Client: The target is an AMIN-like domain-containing protein from a Gemmatimonadota bacterium, possibly just one domain of it.

Target sequence: MTEVDYGEFDPSEVALSMPWTRNTISRDPDPEDAPARLTDVSTSRSRGYDRVVFSFSPELPGYRFTQTAESGGGCDGTEPLSDAPGHVVVEFTRAVSNEGGSPLVGDRNRSTDFPALADAVQACDQDDTVRWLLGTSGVVDYRILEIMGEPRLVVDLRHP

Starting minibinder: MIRVERYEPYVTVTLTDDDDDDDASVALVFFSGRSRFRVDLGGRTYEADVRRRNGRWDVSVRRL

A model of the two together, with the target as the first chain:
Amino acid sequence: MTEVDYGEFDPSEVALSMPWTRNTISRDPDPEDAPARLTDVSTSRSRGYDRVVFSFSPELPGYRFTQTAESGGGCDGTEPLSDAPGHVVVEFTRAVSNEGGSPLVGDRNRSTDFPALADAVQACDQDDTVRWLLGTSGVVDYRILEIMGEPRLVVDLRHP
Amino acid sequence: MIRVERYEPYVTVTLTDDDDDDDASVALVFFSGRSRFRVDLGGRTYEADVRRRNGRWDVSVRRL
Repeated sequence: MTEVDYGEFDPSEVALSMPWTRNTISRDPDPEDAPARLTDVSTSRSRGYDRVVFSFSPELPGYRFTQTAESGGGCDGTEPLSDAPGHVVVEFTRAVSNEGGSPLVGDRNRSTDFPALADAVQACDQDDTVRWLLGTSGVVDYRILEIMGEPRLVVDLRHP
Repeated sequence: MIRVERYEPYVTVTLTDDDDDDDASVALVFFSGRSRFRVDLGGRTYEADVRRRNGRWDVSVRRL
């Protein structure tokens, strides 16, 4: 395995040429890995898209992205956790976002006044499953980028 | 249709449903190993298996 230098390369520039989708994309977890730790979620607004970055250690988990109108509830509940008109539901499998019950991500419920992203909410962190709800301004296109060296999952939400 | 665009240091795998002019793609950057991901497209599920070996990208896609 060759160590890669990330110095002047910006991986997020790769996403600028990718097509947009509304289709479900998923990845099974590696069964031999310990659960990945979700340690940070960042949100930002750029020209033409909003970006959410999920940071993991030591490697990426399984994931499933689904576009839906309904937010769904928490781990076992059905009460909506977001009243946005659309949602990209992000489920991480073989993943945890706590240590001994203490959350690893500080801001787990944030409202954004971005053109596509209205809110970002951690819906569940239980049974090696972490679910986040990306509340959107309606049905939006998205794209994803897997970064392995510094494990991150980058999600862009296209401005309407 | 399946398009694979290889750029250093990344690869983009794009699947296209020509009937609906619909796409889905995933980009992978700086990995040494493997990613297997699935895309639901045109009522079908596809699985892409992407591996980096000896500085080269190996990509295969199959319909499940």

How does this 64-residue design sit?

Consultant: It pairs backbone to backbone with two stretches of the target. Binder strand 3 runs along target Ile144 to Met148, and strand 4 along target Thr24 to Ser26. The binder's Tyr10, Ala27 and Val29 cover a hydrophobic patch that includes target Phe9, Val14 and Met18. All the structures and outcomes we discuss are computed, with no experiment behind them.

Client: What happens with tryptophan in place of the binder's Ala27 and threonine in place of its Asp40?

Consultant: That mutant is predicted to bind far more weakly. Ala27 lies against target Met18 and Asp40 pairs with target Thr24, but the mutant cannot be placed reliably. Tryptophan may be too bulky for such closely paired strands.

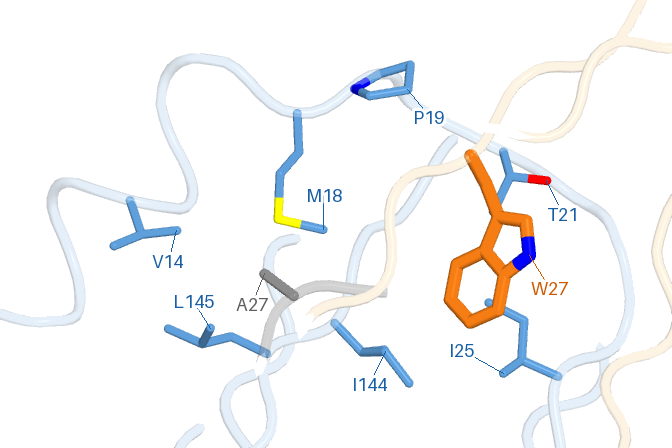
Tryptophan (orange) in place of Ala27 (gray), overlaid on the earlier pose, with target residues including Met18, Ile144 and Leu145 in blue. Here and below, any dashes link polar atoms that lie close in one sampled model; the text goes by what most predictions agree on, which may be fewer bonds.

Client: And arginine in place of Pro9, tyrosine in place of Phe30, threonine in place of Arg38 and phenylalanine in place of Leu41?

Consultant: It underperforms in silico. Thr38 hydrogen-bonds to target Ser26 but gives up arginine's salt bridge with target Asp28, a plausible cost. Contacts at the other mutated positions change little.

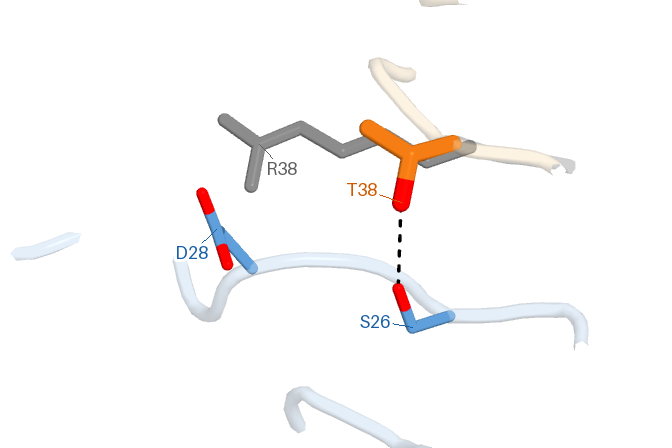
Threonine in place of Arg38, beside target Ser26 and Asp28.

Client: What about serine in place of Asp23, threonine in place of Arg38 and arginine in place of Glu47?

Consultant: This comes out ahead in the prediction and becomes the working design. Position 38 again loses its salt bridge to target Asp28, but now Arg47 supplies one from strand 5, which may make threonine affordable. Ser23 retains contact with target Pro19 and Thr21.

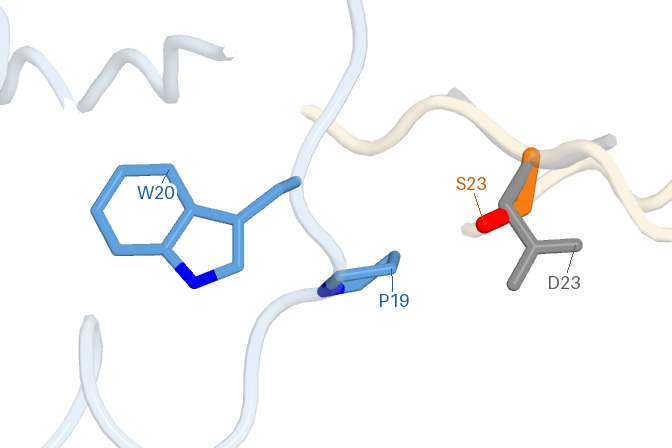
Serine in place of Asp23, near target Pro19 and Trp20.

Client: Valine in place of Phe31, with leucine in place of Arg36?

Consultant: The pair is expected to hurt. Phe31 rests on target Met148, which the shorter valine hardly reaches. Leu36 also removes a positive charge near target Asp28, so either mutation could contribute.

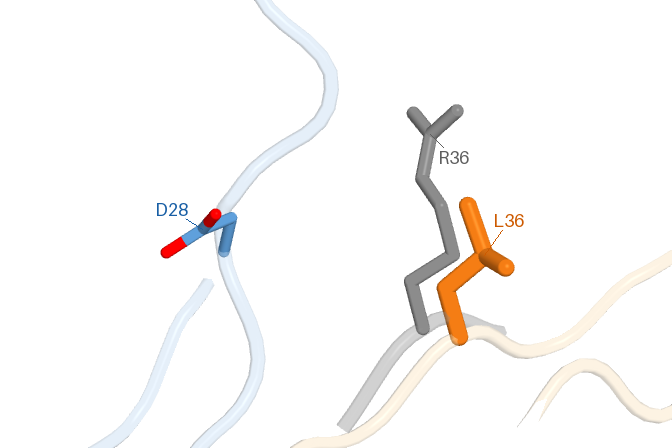
Leucine in place of Arg36, near target Asp28.

Client: How about aspartate in place of Glu5, methionine in place of Val26 and glutamine in place of Leu28?

Consultant: Predicted binding is weaker. Gln28 adds a hydrogen bond to target Glu146, but position 26 leaves target Ile25, and packing around target Pro19 thins. The new polar contact apparently fails to repay those losses.

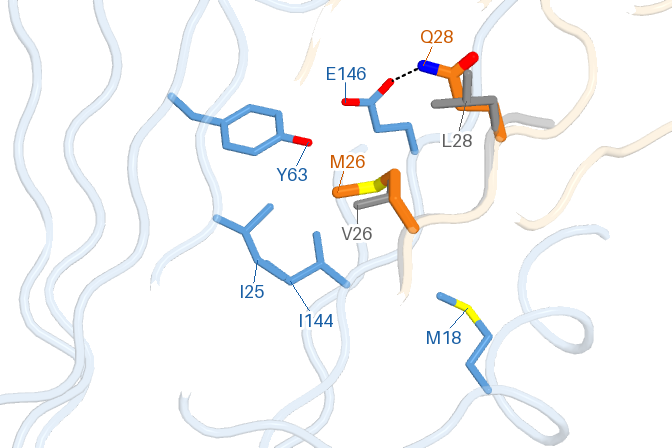
Methionine in place of Val26 and glutamine in place of Leu28, with target Ile25, Ile144 and Glu146.

Client: Tyrosine in place of Asp22, asparagine in place of Val29 and leucine in place of Phe30?

Consultant: These are predicted to be severely damaging, and no dependable binding arrangement emerges. In the working design, Asp22 hydrogen-bonds to target Asn23, while Val29 and Phe30 meet target Phe9. Polar asparagine probably suits that oily surface poorly.

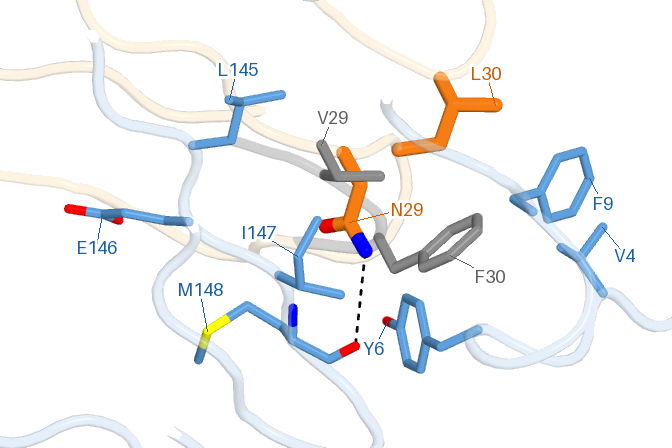
Asparagine in place of Val29 and leucine in place of Phe30, with target Phe9, Ile147 and Met148.

Client: Suppose we put leucine in place of Tyr10 and tyrosine in place of Asp40.

Consultant: The mutant falls far behind in the prediction. Leu10 still meets target Phe9 and Val14, and Tyr40 still pairs with target Thr24. The binder's Val26 slips off target Ile144, but the contacts do not explain so large a drop.

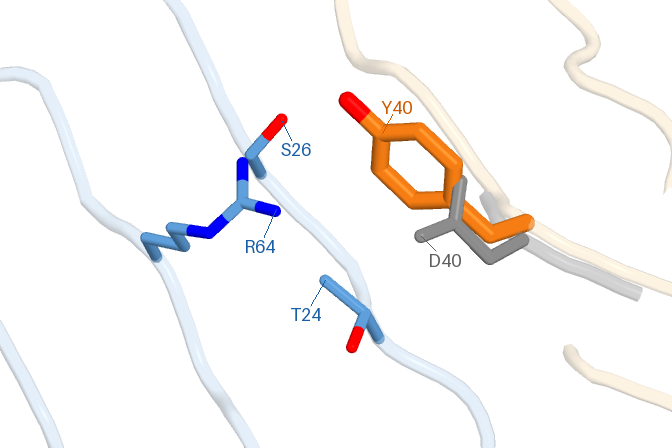
Tyrosine in place of Asp40, with target Thr24, Ser26 and Arg64.

Client: Phenylalanine in place of Val29, glutamine in place of Phe37 and alanine in place of Leu41?

Consultant: Much weaker binding is predicted, with the binder's placement uncertain. Val29 nestles against target Phe9 and Ile147, where a ring may not fit. Phe37 and Leu41 only graze the target, though they could support the binder's fold.

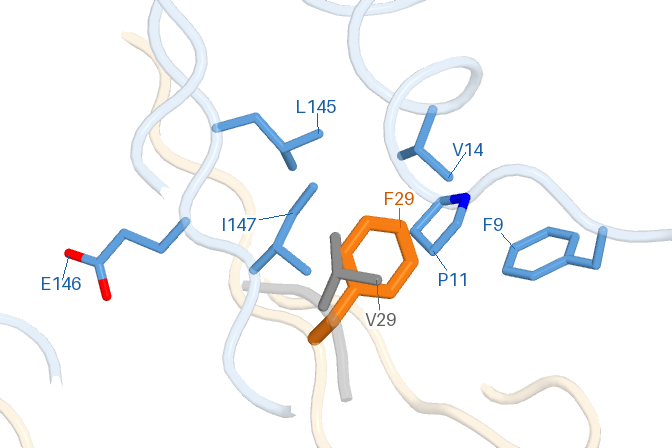
Phenylalanine in place of Val29, among target Phe9, Leu145 and Ile147.

Client: What of tyrosine in place of Ala27, isoleucine in place of both Val29 and Phe30, and tyrosine in place of Thr38?

Consultant: It underperforms badly in silico. Tyr27 reaches target Val14, but Ile29 loses the backbone bond to target Met148, and Ile30 abandons target Val4, Tyr6 and Phe9. The binder's Arg47 loses its salt bridge too. The extra bulk may be unsettling the interface.

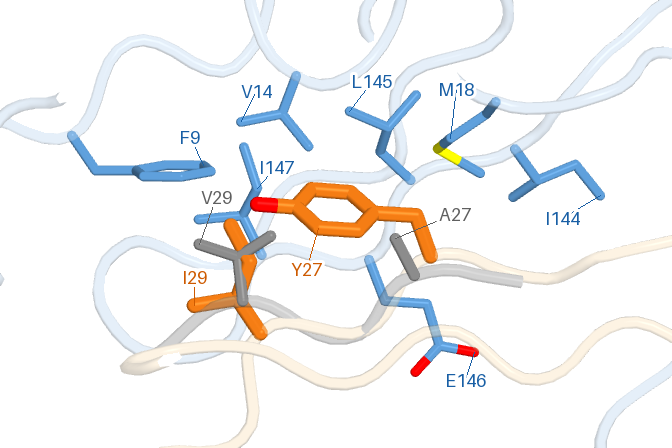
Tyrosine in place of Ala27 and isoleucine in place of Val29, with target Phe9, Val14 and Met18.

Client: Glutamate in place of Asp22, phenylalanine in place of Arg34 and alanine in place of Val39?

Consultant: That mutant comes out behind in the prediction. Glu22 loses aspartate's hydrogen bond to target Asn23, and the small Ala39 only skims target Ile25, where valine sat snugly. Both losses probably matter more than position 34, which has little contact with the target either way.

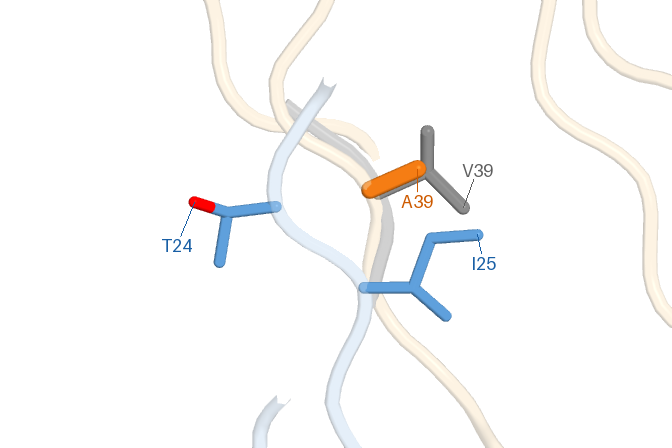
Alanine in place of Val39, beside target Thr24 and Ile25.

Client: Alanine in place of Ser25 and arginine in place of Ser35?

Consultant: This mutant is predicted to bind more tightly, and both mutations are kept. Ala25 offers target Pro19 a nonpolar partner. Arg35 forms a salt bridge with target Glu146, which serine only brushed, and lies along target Arg27 despite their like charges. The binder's Val29 also gains target Pro11 and Leu145, so both charge and packing may contribute.

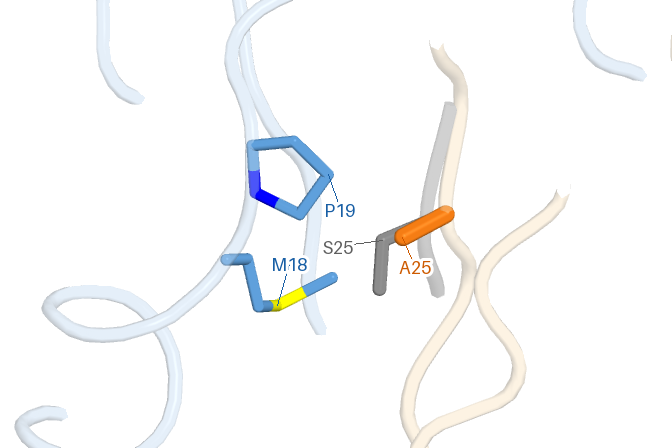
Alanine in place of Ser25, with target Met18 and Pro19.

Client: Glutamate in place of Arg3, proline in place of Glu8, isoleucine in place of Thr12 and glutamate in place of Asp40?

Consultant: Together they outperform the working design in silico and carry forward. Ile12 settles onto target Val14 and Met18, which threonine scarcely reached, making hydrophobic coverage a likely reason. Glu40 preserves the pairing with target Thr24, while Glu3 and Pro8 make little or no contact.

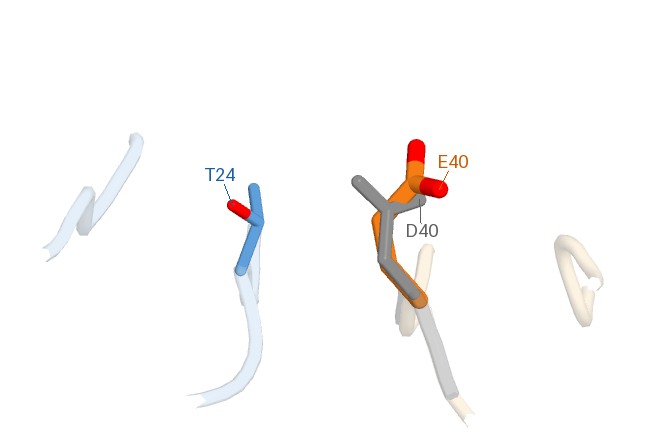
Glutamate in place of Asp40, beside target Thr24.

Client: Isoleucine in place of Val26 and leucine in place of Arg35?

Consultant: That is expected to hurt greatly. Ile26 gains packing on target Ile25, but Leu35 cannot form the salt bridge with target Glu146, and the binder's Val29 loses target Pro11 and Val14. Either loss could matter.

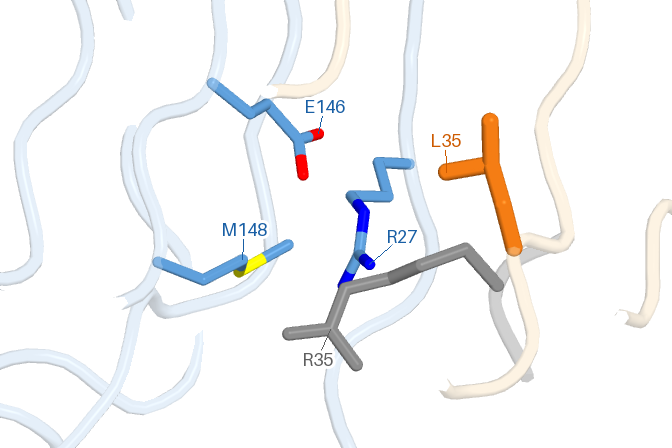
Leucine in place of Arg35, with target Arg27, Glu146 and Met148.

Client: Histidine in place of Tyr7, tyrosine in place of Phe30 and isoleucine in place of Val39?

Consultant: These are predicted to be advantageous and join the working design. Tyr30 keeps the ring's contacts with target Phe9, Pro11 and Met148, and His7 stays off the interface. Ile39 reaches target Ile25 more fully than valine, perhaps explaining the gain.

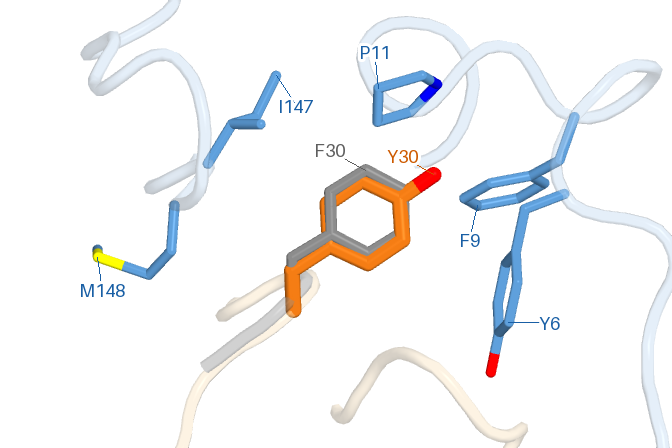
Tyrosine in place of Phe30, with target Phe9, Pro11 and Met148.

Client: And threonine in place of Ser23, glutamate in place of Arg36 and glutamine in place of Phe37?

Consultant: The prediction puts this far behind. Glu36 loses both the backbone bond and the salt bridge to target Asp28, plausibly through repulsion. Gln37 trades packing on target Arg27 for a hydrogen bond to target Glu146, and Thr23 gains target Pro19 but loses target Asn23.

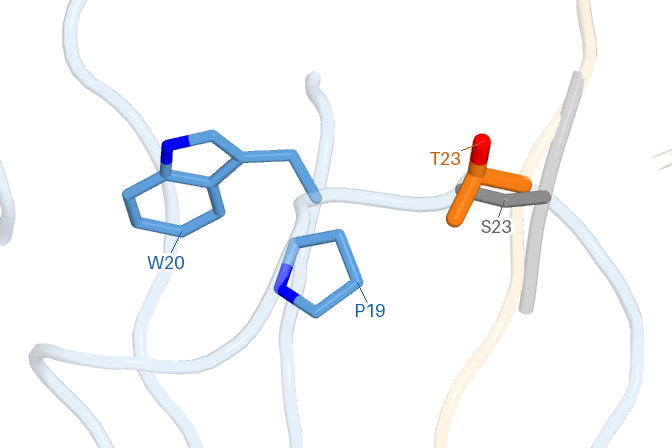
Threonine in place of Ser23, near target Pro19 and Trp20.

Client: Tyrosine in place of Ile12, glutamine in place of Phe37 and asparagine in place of Thr38?

Consultant: It is predicted to bind much more weakly, with no trustworthy complex. Tyrosine may crowd the spot where Ile12 meets target Val14, Ser17 and Met18, and the ring against target Arg27 is gone again.

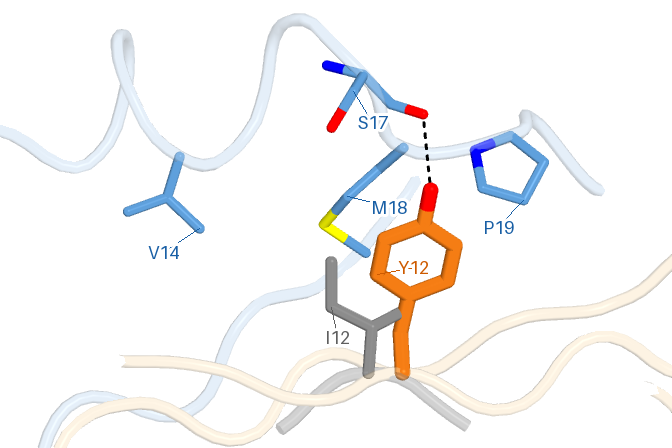
Tyrosine in place of Ile12, with target Val14, Ser17 and Met18.

Client: Valine in place of Ile12, threonine in place of Arg35 and arginine in place of Thr38?

Consultant: These are predicted to be tolerated, about level with the working design, which stays unchanged. Val12 keeps only target Met18, and Thr35 loses the bridge to target Glu146. Arg38 adds one to target Asp28, possibly compensating.

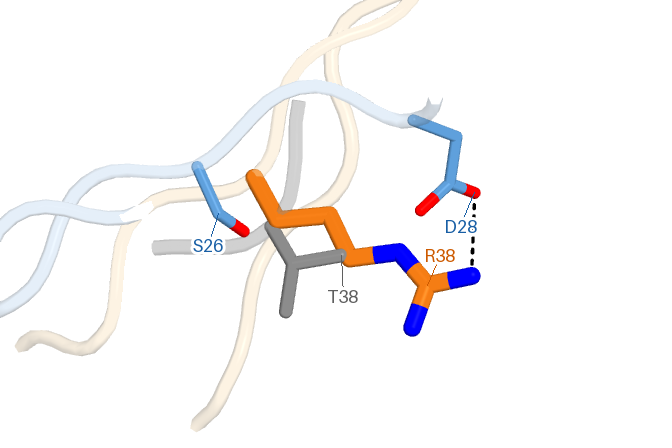
Arginine in place of Thr38, beside target Ser26 and Asp28.

Client: Aspartate in place of Pro9 and threonine in place of Asp20?

Consultant: The pair is expected to help, and is kept. Asp9 gives up proline's contact with target Phe9, and position 20 has no lasting contact either way, so the interface offers no clear explanation.

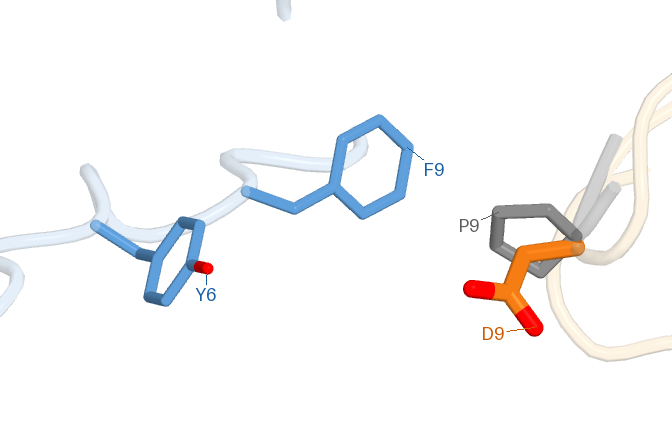
Aspartate in place of Pro9, with target Tyr6 and Phe9.

Client: Leucine in place of both Val29 and Phe31, aspartate in place of Glu40 and phenylalanine in place of Leu41?

Consultant: This underperforms sharply in silico. The mutated positions keep their partners, yet the binder's Arg36 and Arg47 lose bonds to target Asp28, and its Tyr30 leaves target Pro11. Small changes of shape may shift how the whole binder sits.

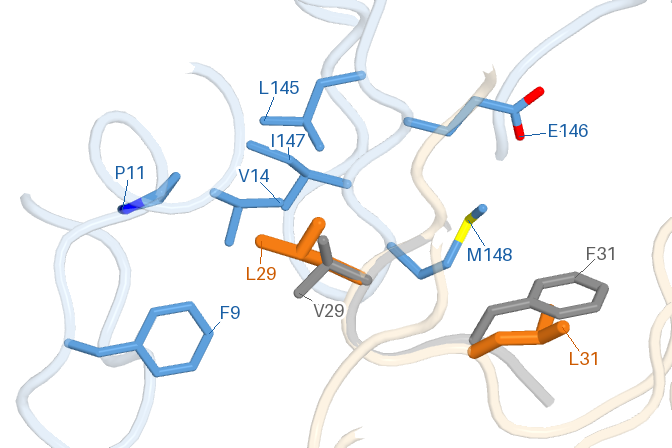
Leucine in place of Val29 and Phe31, with target Phe9, Ile147 and Met148.

Client: Which design is best overall?

Consultant: The working design that took on Asp9 and Thr20. It comes out far ahead of the start in the prediction, with a confidently modelled interface.

Its sequence: MIEVERHPDYVIVTLTDDDTDDSAAVALVYFSGRRRFTIELGGRTYRADVRRRNGRWDVSVRRL

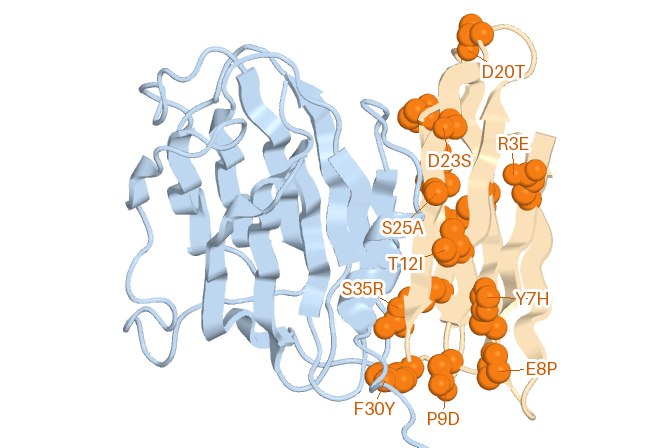
The whole final complex, with the target pale blue, the binder pale orange and side chains that differ from the start as orange spheres.

Client: So what does this target want from a binder?

Consultant: The predictions favor backbone pairing on both sides: binder positions 27 and 29 with target Glu146 and Met148, and positions 36, 38 and 40 with target Asp28, Ser26 and Thr24. For the hydrophobic surfaces, they favor a binder with small residues at 25 and 27, valine at 29, isoleucine at 12 and 39, and aromatic rings at 10, 30, 31 and 37. Arginines at 35 and 47 complement target Glu146 and Asp28.

They disfavor large rings at binder positions 12 and 27, replacing Val29, an acid at 36 and glutamine at 37. Every mutant combines several mutations, so these preferences for single positions remain inferences.